Interviewer: How does the starting design sit on its target, a bacterial cupin domain-containing protein?

The target sequence is MKTAAAQMNVSAAHACHGGTGSLVCREVHGDYTRPEAGIKFVHDDVLPPGASIGEHRHDGDEEFYYILEGSGEMTLDDETVAVQAGDFCFTRSGHRHSLRNTGTLPLRLLVVCAKN

The antibody Fv starts as VH: QVQLQQSDAELVKPGASVKISCKASGYTFRFNQIHWVKQKPEQGLEWIGYIDLDDGQTKYNEKFKGKATLTADKSSSTAYMQLNSLTSEDSAVYFCKMSAITYWGQGTTLTVSS VL: DIVMTQSQKFMSTSLGNRVSVTCKASQNVAAFIAWFQQKPGQSPKTLIYSTSARASGVPDRFTGSGSGTDFTLTINNVQSEDLAEYFCQQYLDPPLTFGGGTKLEIK

Folding the sequences together gives this model.
């Protein structure tokens, strides 16, 4: 199956997971009508400067962020780490994470969530 | 696909309240924020606020705090906007929209008349 | 609040021409600008988001451009069905705000 970029759903979400500002989400893949699917969704997301994805816990799934452009600050449970383009951050079920764009340019990431 | 179906036009008296509905269907989005927008002739568009259908969180334009109350029923994928203490200034077309940027409902005309 | 200004309330053109609708933000909104088309008696329809990305089903004669605070919707080869009002909107931060609109008339 191929999904053309022009056919992907695009949305904007304010205060994603209780964060700040806006997130622009391009839904690369997601079939929410198939709860048995292993890969729940794939997003190409953009956070403007100062925006964040709020801290949240994964349960029954796991998720990674692959940083495509820009830089930011991520929490992984109780640790805060800097991230930049090319970095990979993986959060397993039972763990928490957040992401904030601390830079002056858009922070773009690939997000993949998989059921476990 | 995504469809936002709003409730029918309303004709109400000053001082009353009205509740406008917006039912989302056919959507498969990760993020389900329903925004509300007011349009009066010759006055353009004003953002009222949003409600997240998944967790009930709301954000209001300060100008509409106390005037508008946003609620949702997750099981029916329906958002509601209640407008209180109606005056002729509340006569407008009200739109719901999915997310900040993409899908618009058909609009609900509210007429406040004595 | 971020103020969105469309300085031209009315524009008139002929079929086949190119028109540009402008929008200015009171502060940097990065790329978080959308453009909507509203035909008489209808709800708005999204044309452009993220400054230049066309929404699904929008003809390629509609293009968006700009950066920071200055943004433009360009309609090439204007068609009779382009008779509408055009709005910009910033969606960087609440309150989300719209431009005052530009009505396009076709001679």
């Amino acid at each position: 199956m191929k999904t053309a970029a022009a056919q992907m759903n695009v949305s904007a979400a304010h205060a994603c997971h209780g964060g700040t500002g806006s997130l622009v989400c391009r839904e690369v893949h997601g079939d929410y009508t198939r709860p048995e699917a292993g890969i729940k969704f794939v997003h190409d997301d953009v956070l403007p400067p100062g925006a964040s994805i709020g801290e949240h816990r994964h349960d029954g799934d796991e998720e990674f962020y692959y940083i495509l452009e820009g830089s930011g600050e991520m929490t992984l449970d109780d640790e805060t780490v800097a991230v930049q383009a090319g970095d990979f951050c993986f959060t397993r079920s039972g763990h928490r994470h957040s992401l904030r764009n601390t830079g002056t340019l858009p922070l773009r990431l690939l997000v993949v969530c998989a059921k476990n | 696909q995504v469809q936002l179906q709003q409730s029918d036009a309303e004709l109400v008296k000053p001082g009353a309240s009205v509740k406008i509905s917006c039912k989302a269907s056919g959507y498969t989005f990760r993020f389900n924020q329903i925004h509300w927008v007011k349009q009066k002739p010759e006055q353009g568009l004003e953002w009222i606020g949003y409600i997240d259908l998944d967790d009930g969180q709301t954000k209001y334009n300060e100008k509409f705090k106390g005037k508008a109350t946003l609620t949702a029923d997750k099981s029916s994928s329906t958002a509601y906007m209640q407008l209180n203490s109606l005056t002729s200034e509340d006569s407008a077309v009200y739109f719901c929209k999915m997310s900040a940027i993409t899908y618009w409902g058909q609009g609900t005309t509210l007429t406040v008349s004595s | 609040d971020i103020v969105m200004t469309q300085s031209q309330k009315f524009m008139s053109t002929s079929l086949g021409n190119r028109v540009s609708v402008t929008c200015k933000a009171s502060q940097n909104v990065a790329a978080f600008i959308a453009w909507f088309q509203q035909k008489p008696g209808q709800s708005p329809k999204t044309l452009i988001y993220s400054t230049s990305a066309r929404a699904s089903g929008v003809p390629d004669r509609f293009t968006g451009s700009g950066s920071g605070t200055d943004f433009t919707l360009t309609i090439n080869n204007v068609q009779s069905e382009d008779l509408a009002e055009y709005f910009c909107q910033q969606y960087l931060d609440p309150p989300l705000t719209f431009g005052g609109g530009t009505k396009l008339e076709i001679k």

Designer: With each chain numbered sequentially, the heavy loops run along target N9 to H17, while the light chain covers target S22, V24, V46 and P48. All structures and binding effects here are predictions, not experimental findings.

Interviewer: Explain what heavy F31L with light L96F does to predicted binding.

Designer: Heavy F31 rests on target A13, C16, L23 and C25; light L96 has no lasting contact. Predicted binding is about unchanged, so the incumbent stays. Leucine keeps A13 and C25, and the new phenylalanine reaches target H14, possibly offsetting the loss.

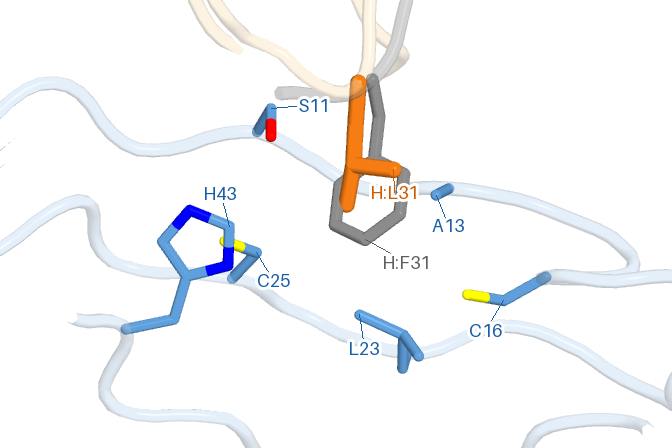
Heavy F31L near target A13, C16, L23 and C25, with the old side chain gray, the new orange and the target blue. These views use one predicted model apiece and draw its polar contacts as dashes; some don't hold up in repeat predictions, and the text doesn't count them.

Interviewer: Might heavy Y50Q with light L96I make a weaker predicted binder?

Designer: Heavy Y50 lies against target H14 and hydrogen-bonds to its backbone; light L96 has no regular partner. The pair is predicted to be far weaker. No reliable pose emerges, so I can only suspect the missing tyrosine ring.

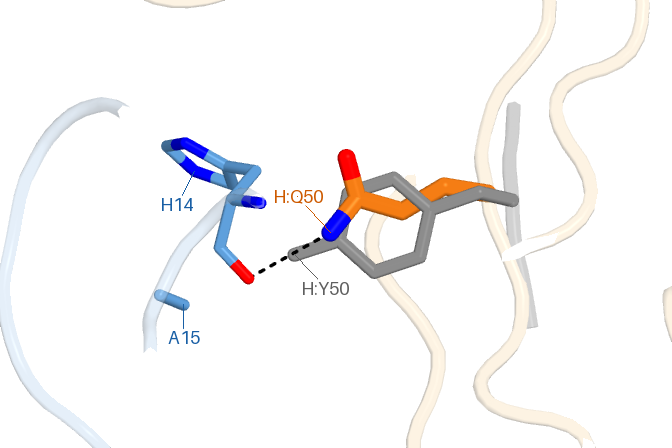
Heavy Y50Q near target H14 and A15.

Interviewer: Would dropping heavy A100M mean missing a better predicted binder?

Designer: That CDR-H3 alanine only grazes target A12. Keep the change: it is predicted to bind better and becomes the incumbent. Methionine contacts target A12, A13, H14 and S22, with a backbone-to-backbone hydrogen bond to A12. Its flexible, nonpolar side chain probably fills unused space.

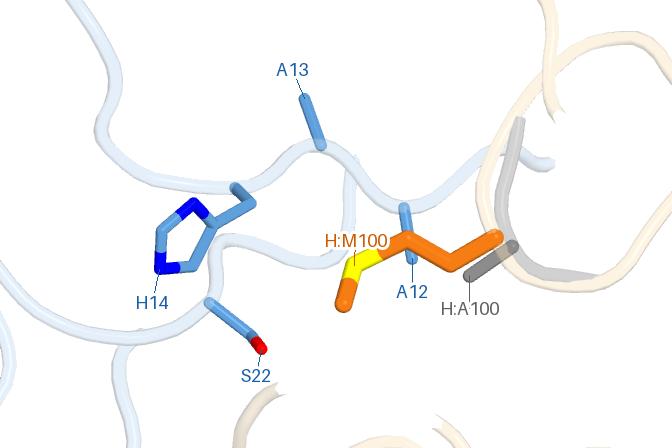
Heavy A100M near target A12, A13, H14 and S22.

Interviewer: Which direction does modelled binding move with heavy F31K?

Designer: The ring now touches target A13, C16, H17, L23 and C25. Predicted binding moves downward. Lysine retains only A13 and C16, and its charge likely suits this mostly nonpolar patch poorly.

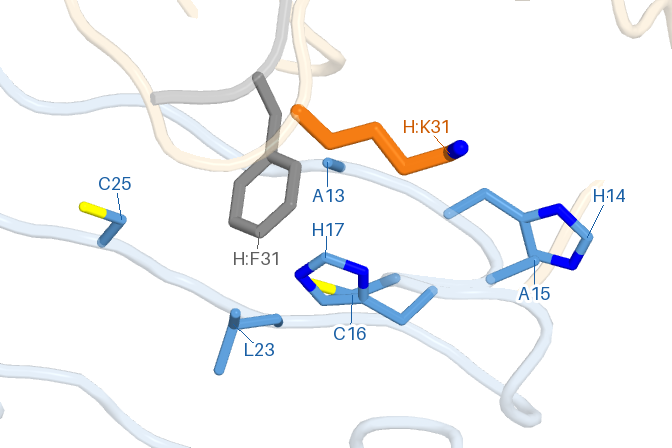
Heavy F31K near target A13, C16, H17, L23 and C25.

Interviewer: My colleague thinks heavy R30S with heavy I101V is predicted to bind more poorly. Is that true?

Designer: Heavy R30 hydrogen-bonds to target H17 and E27 and lies against Y32, F41 and H43; heavy I101 touches target S11 and A12. The prediction agrees with your colleague. Serine bonds to E27, Y32 and H43 but loses H17 and F41, while valine loses S11. Either shortening could be responsible.

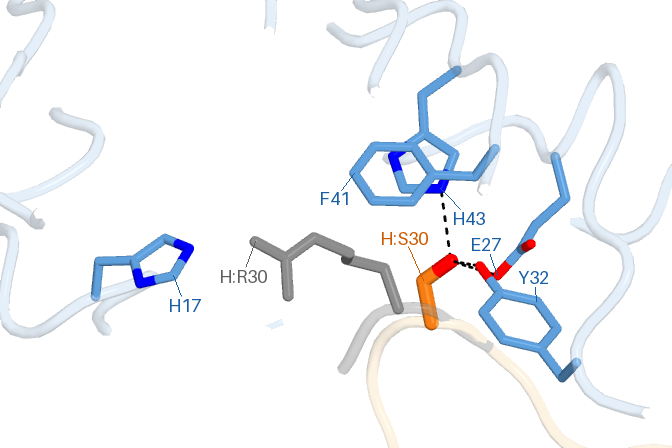
Heavy R30S near target H17, E27, Y32, F41 and H43.

Interviewer: What do heavy T102V and Y103F do together?

Designer: The threonine hydrogen-bonds to the backbone of target V10, and the tyrosine to target N9. The changes impair predicted binding. Both bonds vanish and little contact remains, suggesting that at least one hydroxyl matters.

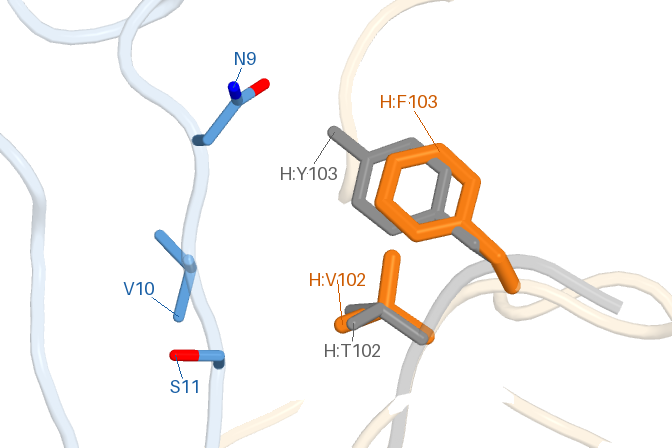
Heavy T102V and Y103F near target N9, V10 and S11.

Interviewer: Could you tell me whether heavy F31K with heavy S99D weakens computed binding?

Designer: Heavy F31 covers its nonpolar patch; heavy S99 touches target S11 and A12, bonding to the latter's backbone. Yes, the modelled binder is weaker. Aspartate preserves those contacts, but lysine keeps only target A13, making it the likelier cause.

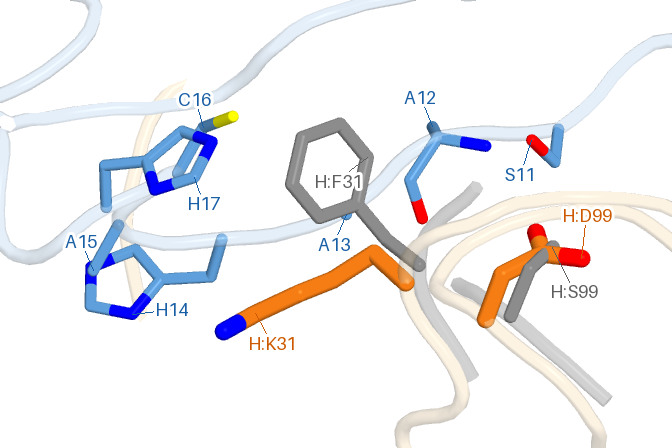
Heavy F31K and S99D near target S11, A12, A13 and C16.

Interviewer: I'm tempted to drop heavy S99D with light Y91F. Would I miss anything?

Designer: Heavy S99 sits as before; light Y91 touches target A12 and bonds through its backbone to target S22. You would miss a better predicted binder, our new incumbent. Phenylalanine keeps both contacts and adds target V24, while aspartate stays on S11 and A12 without the hydrogen bond. Shedding a hydroxyl may suit these nonpolar neighbours, but neither change is isolated.

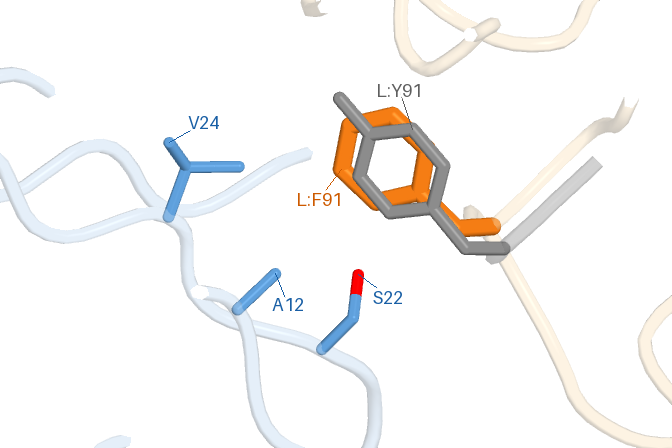
Light Y91F near target A12, S22 and V24.

Interviewer: Where does light S56L take modelled binding?

Designer: This CDR-L2 serine just brushes target A6. Predicted binding stays about flat, and serine remains. Leucine reaches target Q7, apparently too peripheral a contact to help.

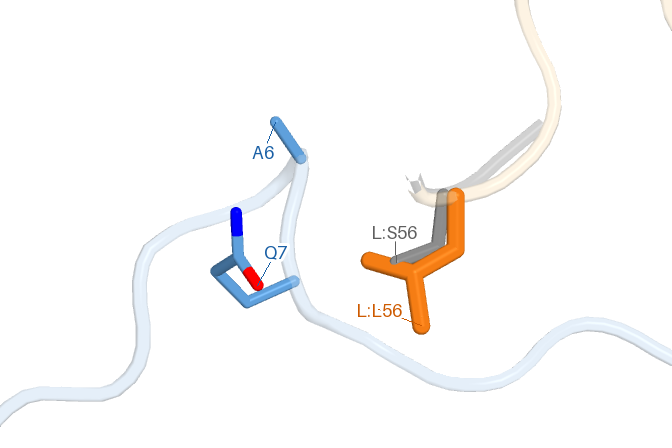
Light S56L near target A6 and Q7.

Interviewer: Is my colleague correct that heavy F31L with heavy Y50D is predicted to bind more poorly?

Designer: Heavy F31 now touches target S11, A12, A13, C16 and L23; heavy Y50 rests on and hydrogen-bonds to target H14. Yes, predicted binding is far poorer, with no dependable pose. Leucine was tolerated in an earlier pairing, which points toward the tyrosine's replacement.

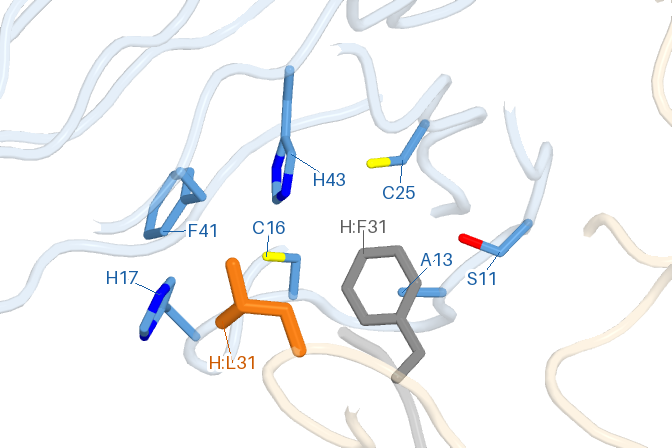
Heavy F31L near target S11, A13, C16 and C25.

Interviewer: Explain the effect of heavy F31K alone on this incumbent.

Designer: The ring spans that same patch. The change impairs computed binding. Lysine holds only target A13, and neighbouring heavy Y27 and R30 lose contacts too, so the ring may steady the whole CDR-H1 loop.

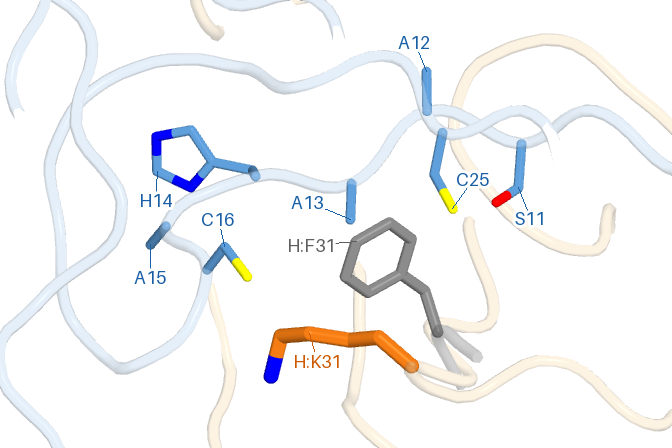
Heavy F31K near target S11, A12, A13 and C16.

Interviewer: I wonder whether heavy Y50Q with light S56Y gives a weaker modelled binder.

Designer: Heavy Y50 holds target H14; light S56 skims target A6. The variant is predicted to be much weaker. The new tyrosine reaches target Q7, but glutamine lets go of H14, and heavy Q33 loses its bond to that residue's backbone. Every pair replacing heavy Y50 has fared badly, suggesting that it anchors the histidine.

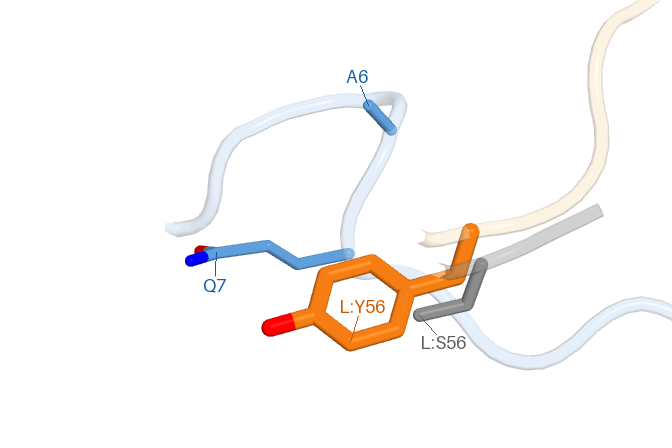
Light S56Y near target A6 and Q7.

Interviewer: Would I lose a better predicted binder by dropping light F32Y with light S56A?

Designer: Light F32, in CDR-L1, lies on target V24, V46 and P48; light S56 hardly meets target A6. No, drop them; predicted binding declines. Alanine still only grazes A6, whereas tyrosine loses V46, the likelier problem.

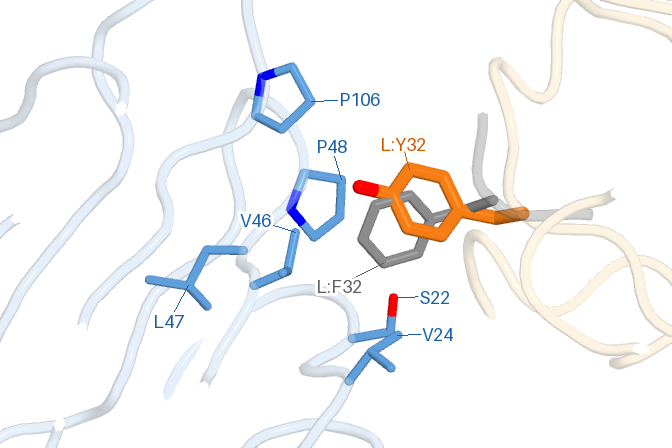
Light F32Y near target V24, V46 and P48.

Interviewer: Which way does computed binding go with light F32Y alone?

Designer: The phenylalanine covers those same nonpolar residues. Predicted binding goes down, so this change is enough to hurt. Target V46 is lost again, along with the backbone bond from light L92 to target S22. The added hydroxyl probably fits poorly here.

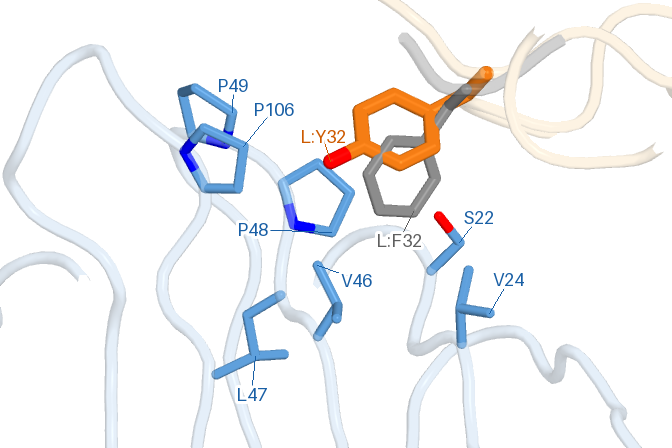
Light F32Y near target S22, V24, V46 and P48.

Interviewer: My colleague thinks light L92Y lowers predicted binding. Your opinion?

Designer: This CDR-L3 leucine touches target P48, and its backbone bonds to target S22. Predicted binding is comparable, so leucine stays. Tyrosine keeps both and adds a hydrogen bond to the backbone of target P49, which perhaps merely replaces one with water.

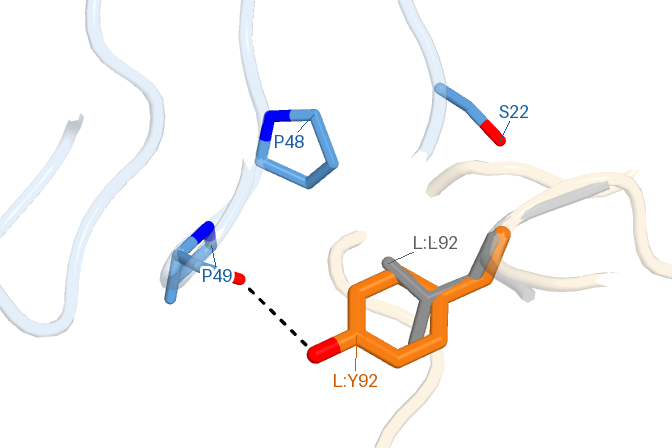
Light L92Y near target S22, P48 and P49.

Interviewer: What do light A55F and P94L do to modelled binding?

Designer: Light A55 makes no stable contact, and light P94 touches target H14. Together the changes enhance predicted binding and are kept. Leucine still touches H14 and phenylalanine finds no lasting partner, so the contacts don't explain the gain.

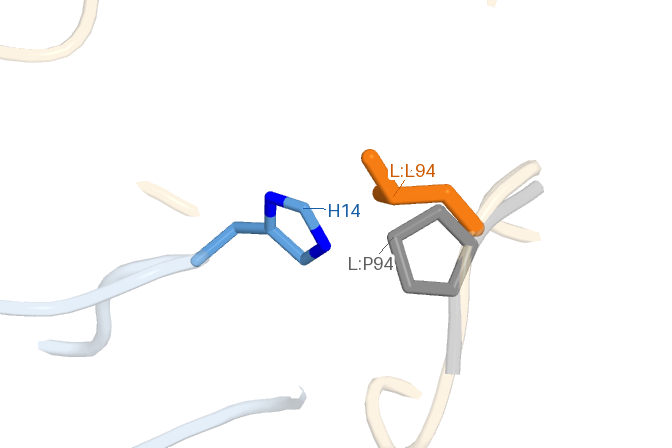
Light P94L near target H14.

Interviewer: Which design is best overall?

Designer: That one, carrying heavy S99D and A100M with light A55F, Y91F and P94L. It is predicted to bind far better than the start, with a confidently modelled interface.

Its sequences are VH: QVQLQQSDAELVKPGASVKISCKASGYTFRFNQIHWVKQKPEQGLEWIGYIDLDDGQTKYNEKFKGKATLTADKSSSTAYMQLNSLTSEDSAVYFCKMDMITYWGQGTTLTVSS VL: DIVMTQSQKFMSTSLGNRVSVTCKASQNVAAFIAWFQQKPGQSPKTLIYSTSARFSGVPDRFTGSGSGTDFTLTINNVQSEDLAEYFCQQFLDLPLTFGGGTKLEIK

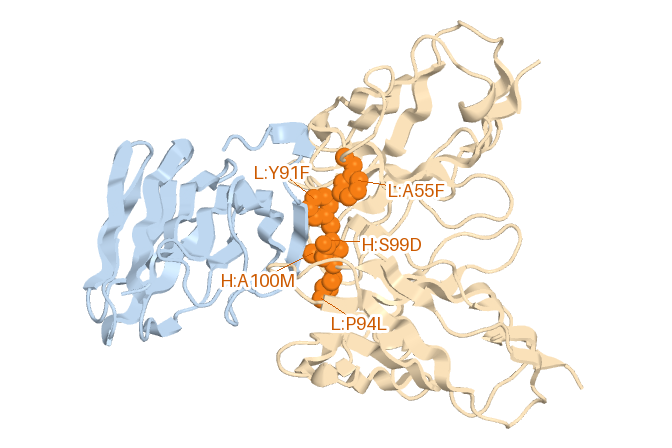
The final complex, target pale blue and binder pale orange, with changed side chains as orange spheres.

Interviewer: So what does this target want?

Designer: The predictions favor close packing along target S11 to H14: methionine at heavy 100, tyrosine at heavy 50 and a hydrophobic residue, such as phenylalanine, at heavy 31. They favor phenylalanine at light 32 against target V24, V46 and P48. On paired evidence, they also support phenylalanine at light 91, leucine at light 94, the hydroxyls at heavy 102 and 103, and the long side chains of heavy I101 and R30, the latter ending in a salt bridge with target D45. Extra contacts from light 56 or 92 offer little. Avoid lysine at heavy 31, glutamine or aspartate at heavy 50, and tyrosine at light 32.